# Design review: a nanobody against a DUF86 domain protein

The target was a DUF86 domain-containing protein from a Clostridiales bacterium.

Target sequence: MKQADRTIIEKMIGYCDQISAMMERFGRDLESFRQDKAYQYAVSMCILQIGELINRLSPEVMETNVQVPWRLIRAMRNVFAHDYDRTKPLTVWQTITEDIPALRAQLLSMLDEESDTRQ

Starting nanobody, numbered sequentially along the chain: QVQLVESGGGLVQAGGSLRLSCAASGFTLRRIFMHWYRQAPGKEREWVAAINWSSGTTHYADSVKGRFTISRDNAKNTVYLQMNSLKPEDTAVYYCNVDGFSSEYYFYDYWGQGTQVTVSA

Computed backbone of the complex, before any changes:
Amino acid sequence: MKQADRTIIEKMIGYCDQISAMMERFGRDLESFRQDKAYQYAVSMCILQIGELINRLSPEVMETNVQVPWRLIRAMRNVFAHDYDRTKPLTVWQTITEDIPALRAQLLSMLDEESDTRQ
Amino acid sequence: QVQLVESGGGLVQAGGSLRLSCAASGFTLRRIFMHWYRQAPGKEREWVAAINWSSGTTHYADSVKGRFTISRDNAKNTVYLQMNSLKPEDTAVYYCNVDGFSSEYYFYDYWGQGTQVTVSA
């Protein structure tokens, strides 16, 4: 994969790790998340950044990694950018507890394919 | 497009039980939550419970945990709220809500008309 795409993927992993750090800081429970707007805003900004970074990936990266829900992640970014006040905390909570860890694992796997570069 | 109709409200004594129903139609989204909210006079609307439509995973506000149970019947496209050990502070209009999240199209926030629950001392 291109170096520019590798850099984008590394940045996305960084935002996934920032979400995990916020969960450690603010609490890994739904009630803490529902009651704290600062917590909600912090993770939502990270999701926005992840979705924006997807828009900069080469199409071939997305075409060869169809297991990643690229369209869903982009759609989530669009909601957070344009309709944030309609976003319910439970939807964001499901994203950060389920979708983001799965995404992080998939992104790491994509970087590992670079270890087979010389053939 | 999506229509939600609540039923099952009424007057009940403290300690009693009620079961609310929310019948859904026009339902096309796969990644959705169905919620119950409530609003007492002069107060802000408050979230009560939710169920993930596909997984069946349930979530509850702390104020109702252990007393209320959300469930669904896929065959009837209906969500239920079983309310036990009712207290006067549970008195409110109860609203059914669905929010959907699709990679291609957003149906985000549909509400029913509400059903009144009154719990007398």
């Amino acid at each position: 994969m291109k170096q520019a795409d590798r850099t984008i993927i590394e940045k996305m992993i960084g935002y996934c790790d920032q979400i995990s750090a916020m969960m450690e800081r603010f609490g890994r429970d739904l009630e803490s998340f529902r009651q704290d707007k600062a917590y909600q805003y912090a993770v939502s900004m990270c999701i926005l950044q992840i979705g924006e970074l997807i828009n900069r990936l080469s199409p071939e990266v997305m075409e060869t990694n169809v297991q990643v829900p690229w369209r869903l992640i982009r759609a989530m970014r669009n909601v957070f950018a344009h309709d944030y006040d309609r976003t319910k905390p439970l939807t964001v909570w499901q994203t950060i507890t389920e979708d983001i860890p799965a995404l992080r694992a998939q992104l790491l796997s994509m970087l590992d394919e670079e270890s087979d570069t010389r053939q | 497009q999506v229509q939600l109709v609540e039923s099952g409200g009424g007057l009940v004594q403290a300690g009693g039980s009620l079961r609310l129903s929310c019948a859904a139609s026009g339902f096309t989204l796969r990644r959705i939550f169905m919620h119950w909210y409530r609003q007492a006079p002069g107060k802000e609307r408050e979230w009560v419970a939710a169920i993930n439509w596909s997984s069946g995973t349930t979530h509850y506000a702390d104020s109702v945990k252990g007393r209320f149970t959300i469930s669904r019947d896929n065959a009837k496209n209906t969500v239920y709220l079983q309310m036990n050990s009712l207290k006067p502070e549970d008195t409110a209009v109860y609203y059914c809500n669905v929010d959907g999240f699709s990679s291609e199209y957003y149906f985000y926030d549909y509400w029913g008309q509400g059903t009144q629950v009154t719990v007398s001392a």

Every structure and effect reported here came from computational prediction, not from measurement.

## Step 1: Y106L

Y106, in the binder's CDR3, had no stable contact with the target. With Y106L in place, the target was predicted to be engaged about as well as by the starting design, which remained the reference. Leucine made no lasting contact either, so the ring seemed dispensable.

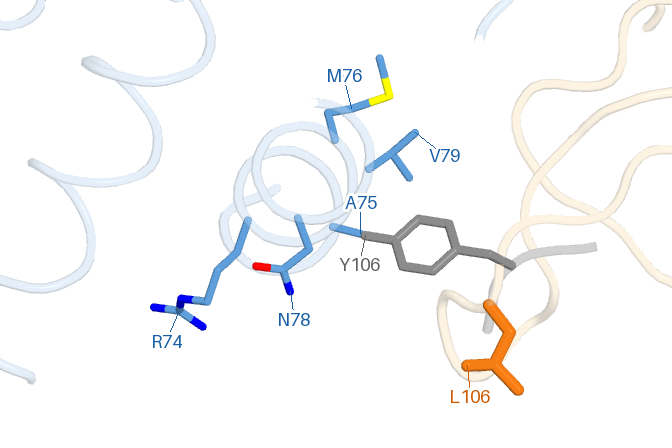
Y106L near target A75, N78 and V79, with the old side chain gray, the new one orange and target residues blue. In every panel, a dashed line is a polar contact in that particular model; the description keeps to bonds found in a majority of the models.

## Step 2: Y106L and Y108F

Y106L was paired with a substitution at CDR3's Y108, which grazed target R86. After both changes, the binder was predicted to hold on more loosely than the reference. It could not be placed reliably. Since Y106L alone was neutral, the missing Y108 hydroxyl was the likelier cause, alone or in combination.

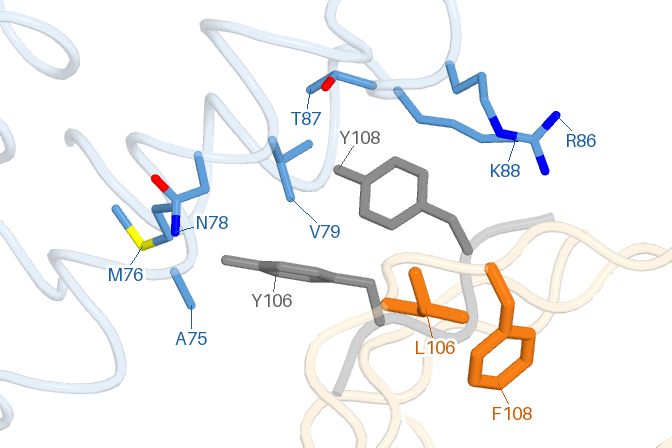
Y106L and Y108F laid onto the earlier pose, near target V79, R86 and K88.

## Step 3: S103P and D109Q

In CDR3, S103 brushed target R71 and D109 formed a salt bridge with target K88. Introduced into the reference, S103P and D109Q produced a large loss in predicted binding. No dependable pose emerged. Glutamine lacks the charge to pair with lysine and proline restricts the backbone, so either could have been responsible.

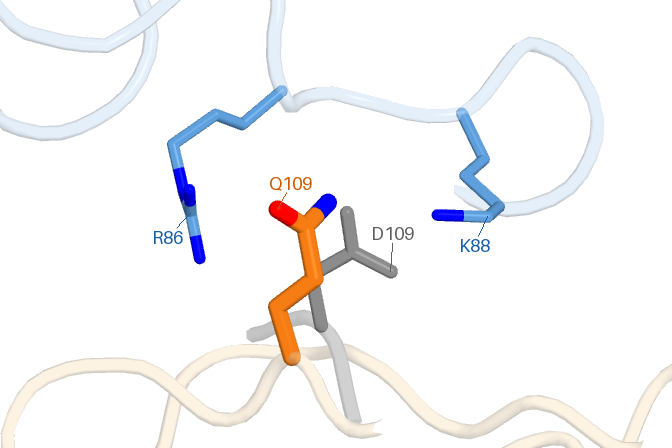
D109Q laid onto the earlier pose, beside target R86 and K88.

## Step 4: F101L and Y106Q

CDR3's F101 packed against a hydrophobic helical patch of target L72, A75, M76 and V79, while Y106 had no steady partner. Once F101L and Y106Q were made, the binder was expected to grip more tightly, and this became the reference.

L101 only skimmed target L72, and Q106 made no stable contact. The pose shifted, bringing binder F107 against target T91 and taking framework Y37 off target K88. That rearrangement may have helped, but neither substitution could be credited separately.

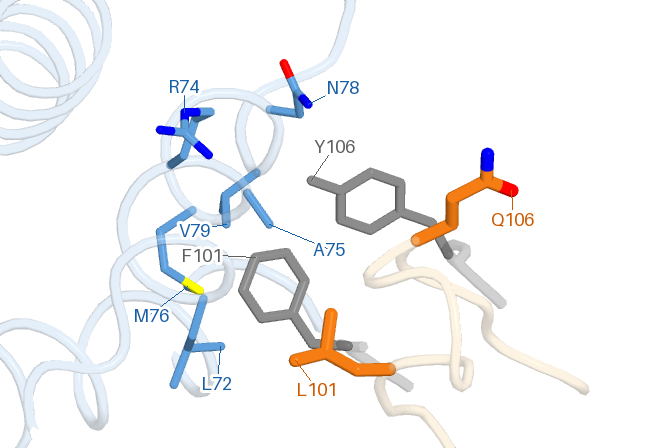
F101L and Y106Q beside target L72, A75, M76 and V79.

## Step 5: F33L and Y105G

CDR1's F33 rested on target L90 and Q94, and CDR3's Y105 on target R71, L72 and A75. For predicted binding, F33L with Y105G was strongly detrimental.

L33 kept both partners and added target T91, whereas G105 barely reached A75. Elsewhere, binder D99 gained a hydrogen bond to T91 and L101 packed on target M76, but F107 left T91. Losing the tyrosine's broad surface was a plausible cause, though it was not isolated.

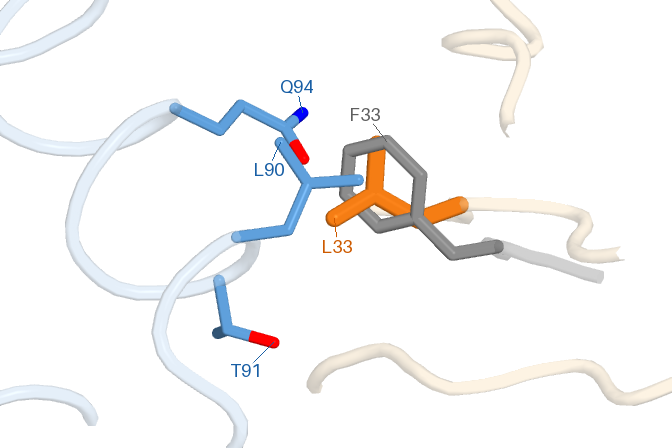
F33L beside target L90, T91 and Q94.

## Step 6: A50W and Y105W

CDR2's A50 lightly touched target L90, and Y105 lay across target R71, L72 and A75. With A50W and Y105W in place, modelled engagement was far worse than for the reference. The binding pose became uncertain. Both substitutions added bulk, so crowding at either site was possible.

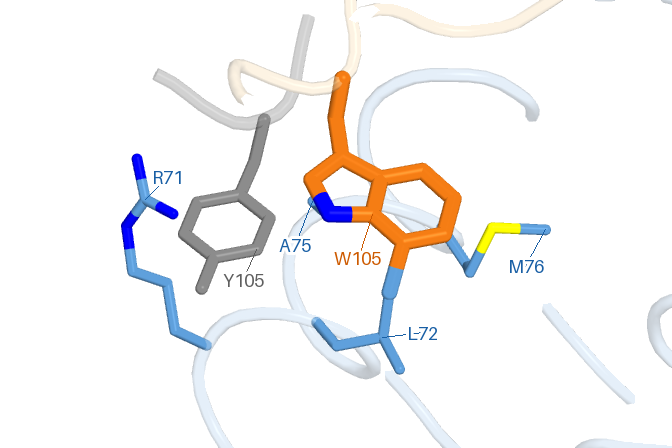
Y105W beside target R71, L72, A75 and M76.

## Step 7: L101A and F107D

In CDR3, L101 skimmed target L72 and F107 packed against target V79 and T91. After L101A and F107D, the predicted hold was much looser, with no reliable placement. The pair removed hydrophobic surface and introduced a charge where a ring had met valine, both probably unfavorable.

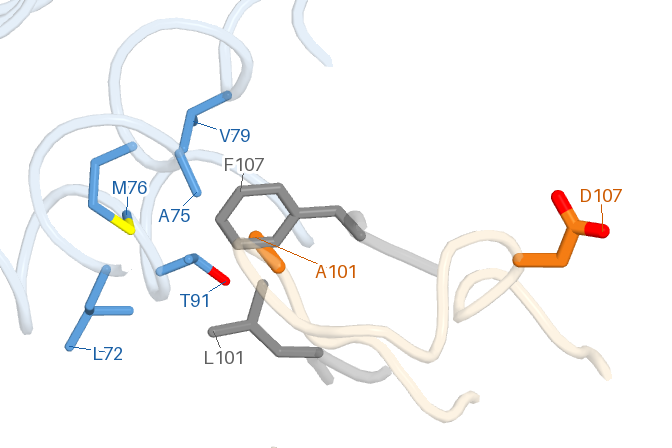
L101A and F107D laid onto the earlier pose, near target L72, V79 and T91.

## Step 8: N52L and Y105E

CDR2's N52 had marginal contact with target Q94, while Y105 covered target R71, L72 and A75. Introducing N52L and Y105E produced a large loss in computed binding and left the pose unresolved. Glutamate might complement R71, but it is a poor partner for leucine and alanine. The contribution of N52L could not be separated.

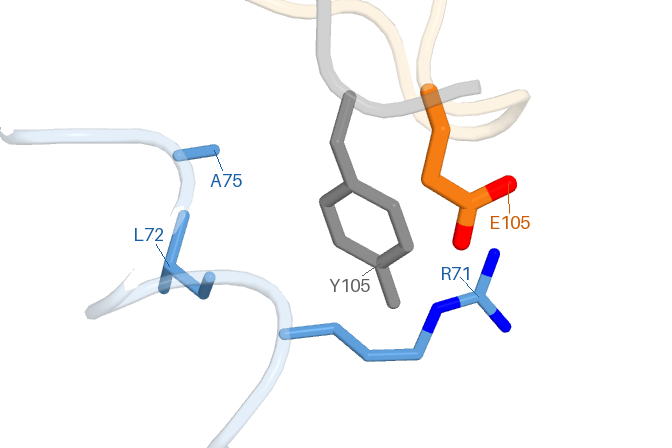
Y105E laid onto the earlier pose, beside target R71, L72 and A75.

## Step 9: F107Y

Binder F107 sat against target V79 and T91. Once F107Y was made, the predicted grip was tighter, and the variant became the reference, retaining L101 and Q106. Tyrosine kept the V79 packing but not that on T91. Its hydroxyl may have suited the polar surroundings, although no new contact explained the gain.

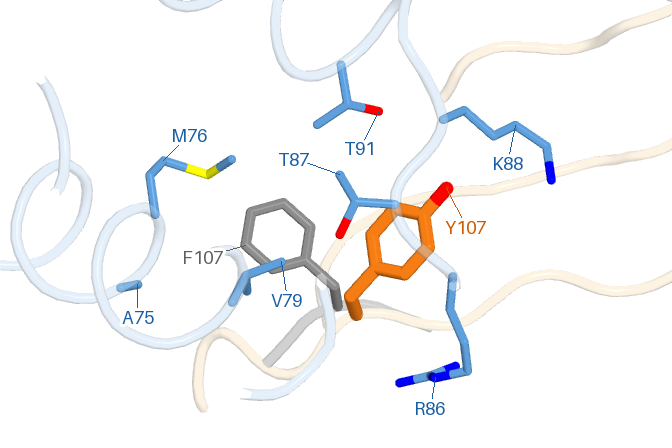
F107Y among target V79, R86, K88 and T91.

## Step 10: S103Y

Binder S103 only grazed target R71. As far as predicted binding went, S103Y was neutral, and it was not kept. Tyrosine found no steady partner, suggesting a position with room to spare. Binder D109 gained a salt bridge with target R86, without evident benefit.

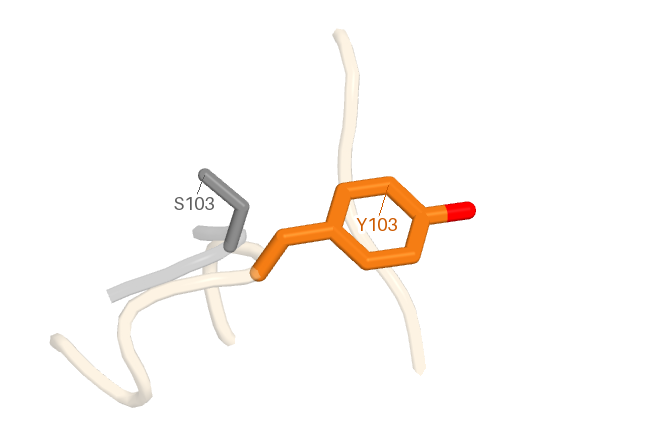
S103Y, with no target residue close enough to be drawn.

## Step 11: Y107L

Binder Y107 packed against target V79. With Y107L in place, the target was predicted to be engaged far less well. Leucine still touched V79, so the contacts did not explain the loss. Since phenylalanine and tyrosine both fared better, a flat aromatic ring probably mattered beyond simple hydrophobicity.

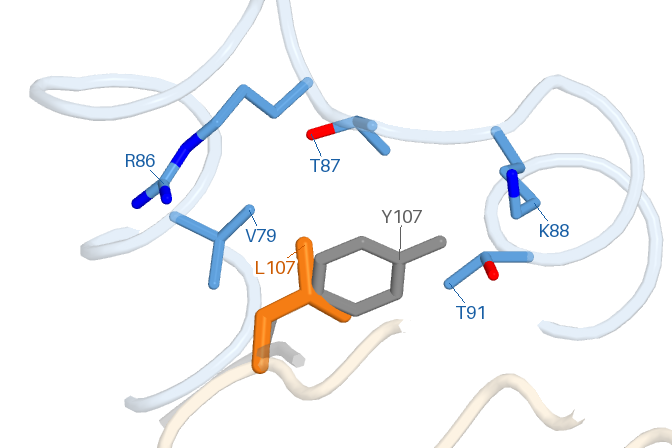
Y107L near target V79, K88 and T91.

## Step 12: R31L and F33A

CDR1's R31 packed on target L72, hydrogen-bonded to target Q94 and formed a salt bridge with target D99. Nearby, F33 lay on target L90 and Q94. After R31L and F33A, the binder was expected to hold on far more loosely. No trustworthy pose remained. Leucine cannot make arginine's polar bonds and alanine offers little surface, so both losses may have counted.

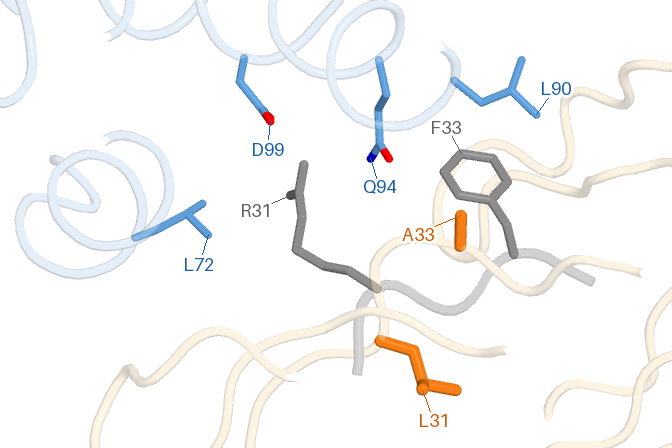
R31L and F33A near target L72, L90, Q94 and D99.

## Step 13: D99E and Y105P

The binder's own D99, in CDR3, lightly touched target T91, and Y105 packed on target R71, L72 and A75. Introduced together, D99E and Y105P produced a large drop in predicted binding.

E99 hydrogen-bonded to T91, but P105 only brushed target R71, A75 and N78, and binder R31 lost its bond to target Q94. The missing ring or a constrained loop may have outweighed the new bond.

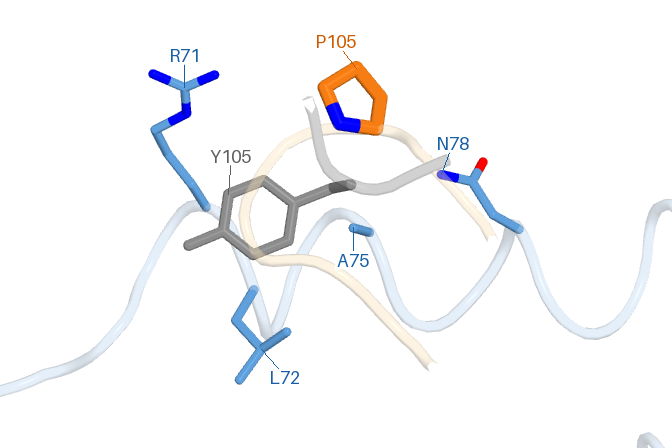
Y105P beside target R71, L72, A75 and N78.

## Step 14: L101W

Binder L101 made only glancing contact with target L72 and M76. Once L101W was made, the modelled grip tightened, and this became the reference, retaining Q106 and Y107.

Tryptophan covered target L72, A75, M76 and V79, and binder D109 gained packing on target K88. The broad ring probably filled the patch better than leucine. Size was not the whole story, however, since phenylalanine had reached the same residues before the paired gain in step 4.

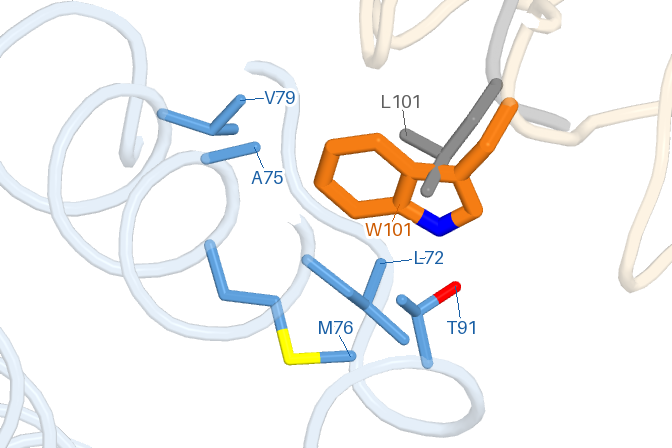
L101W against target L72, A75, M76 and V79.

## Step 15: F33K

Binder F33 packed against target L90 and Q94. For predicted binding, F33K was detrimental. Lysine kept both contacts, added target T91 and hydrogen-bonded to Q94. Those additions apparently did not compensate for replacing a rigid, nonpolar ring with a flexible, charged chain beside L90.

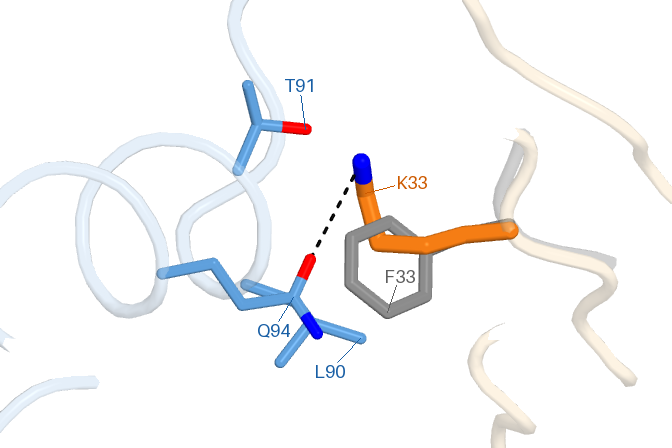
F33K beside target L90, T91 and Q94.

## Step 16: A50M

Binder A50 just reached target L90. With A50M in place, predicted engagement was far worse, and the binder had no well-defined placement. Methionine would ordinarily suit a leucine partner, so lack of space was the likely problem, consistent with A50W in step 6.

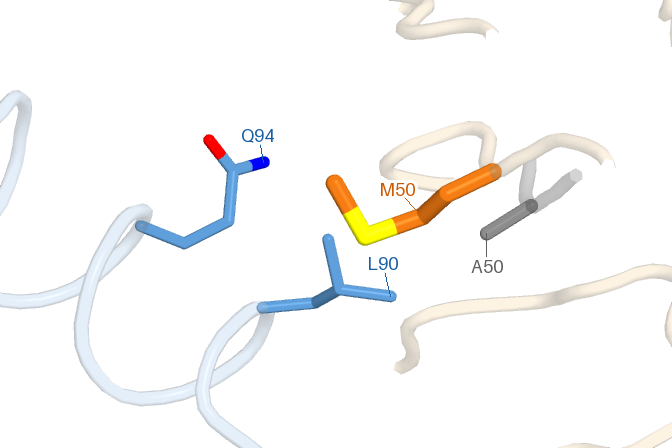
A50M near target L90 and Q94.

## Step 17: Y107N

In the current reference, binder Y107 hydrogen-bonded to target T91. After Y107N, the computed hold was much looser and the pose unreliable. Asparagine can form hydrogen bonds but lacks tyrosine's reach and flat surface. Together with Y107L, this suggested that neither polarity nor hydrophobicity could replace the ring.

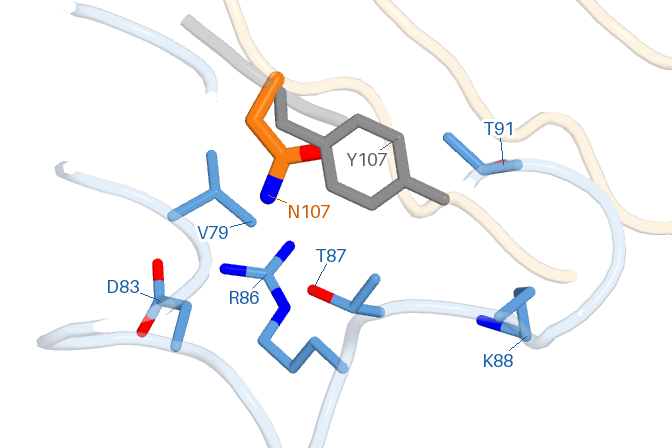
Y107N near target V79, K88 and T91.

## Step 18: H59F

CDR2's H59 lay against target L30 and L90. Introduced into the reference, H59F produced no net change in predicted binding and was not kept. Phenylalanine packed on the same leucines, suggesting that histidine served mainly as a flat surface.

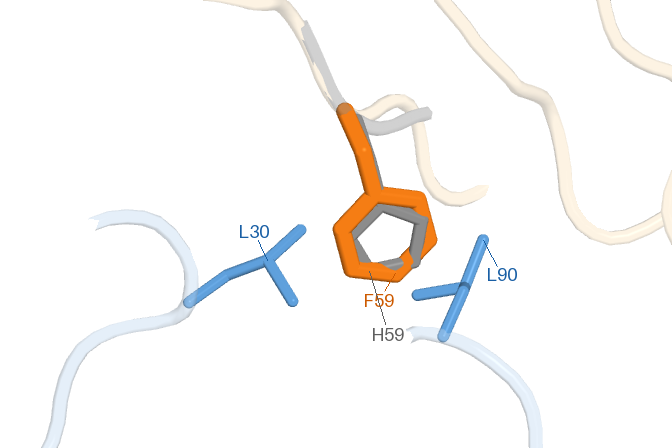
H59F against target L30 and L90.

## Step 19: N52L and H59L

Binder N52 grazed target Q94, and H59 packed on target L30 and L90. Once N52L and H59L were made, the binder was expected to grip far more loosely.

Both leucines kept those contacts, though binder D109 lost its packing on target K88. The contacts explained little. Position 59 may have needed a ring, or N52 may have supported the CDR2 conformation.

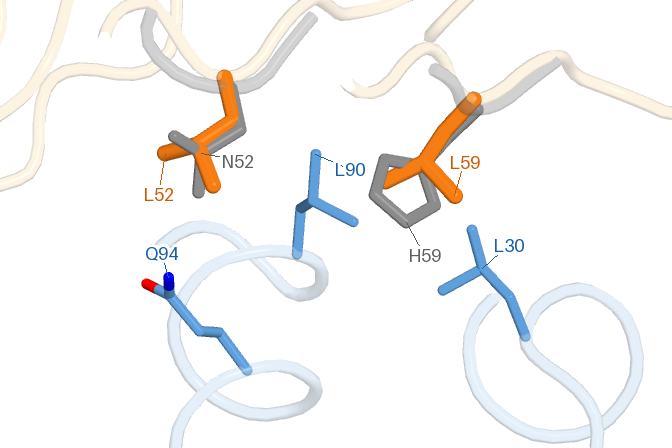
N52L and H59L near target L30, L90 and Q94.

## The final design and what the target wants

The best design came from step 14 and differed from the start by F101W, Y106Q and F107Y. Its predicted binding was far better than the starting design's, with moderate confidence in the interface.

Final sequence: QVQLVESGGGLVQAGGSLRLSCAASGFTLRRIFMHWYRQAPGKEREWVAAINWSSGTTHYADSVKGRFTISRDNAKNTVYLQMNSLKPEDTAVYYCNVDGWSSEYQYYDYWGQGTQVTVSA

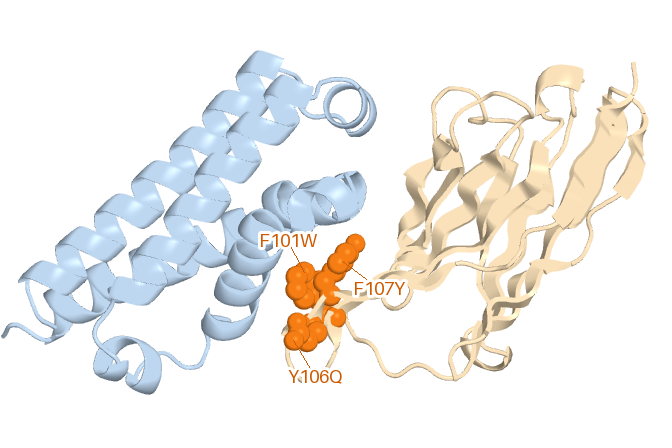
The final complex, with the target pale blue, the binder pale orange and side chains that differ from the start as orange spheres.

The predictions favored aromatic side chains in CDR3. Single substitutions supported W101 over target L72, A75, M76 and V79, and Y107 near target T91. Y105, on target R71, L72 and A75, also appeared worth keeping: every variant replacing it fared far worse, though each carried a second substitution.

Around target L90, the models favored F33, a small residue at binder position 50, and histidine or phenylalanine at 59. Binder H35 on target K88 and L90, and framework W47 on target L30 and R34, extended this surface but were never varied.

The main polar links ran from binder R31 to target Q94 and D99, from binder D109 to target K88, and from binder D99 to target T91. None of these binder residues was changed alone. Framework D62 sat near the like-charged target E31, a possible repulsion that went untested.

Binder positions 103 and 106 tolerated some change. The predictions argued against added bulk at 50, lysine at 33 and nonaromatic residues at 107, even when a replacement kept or added contacts.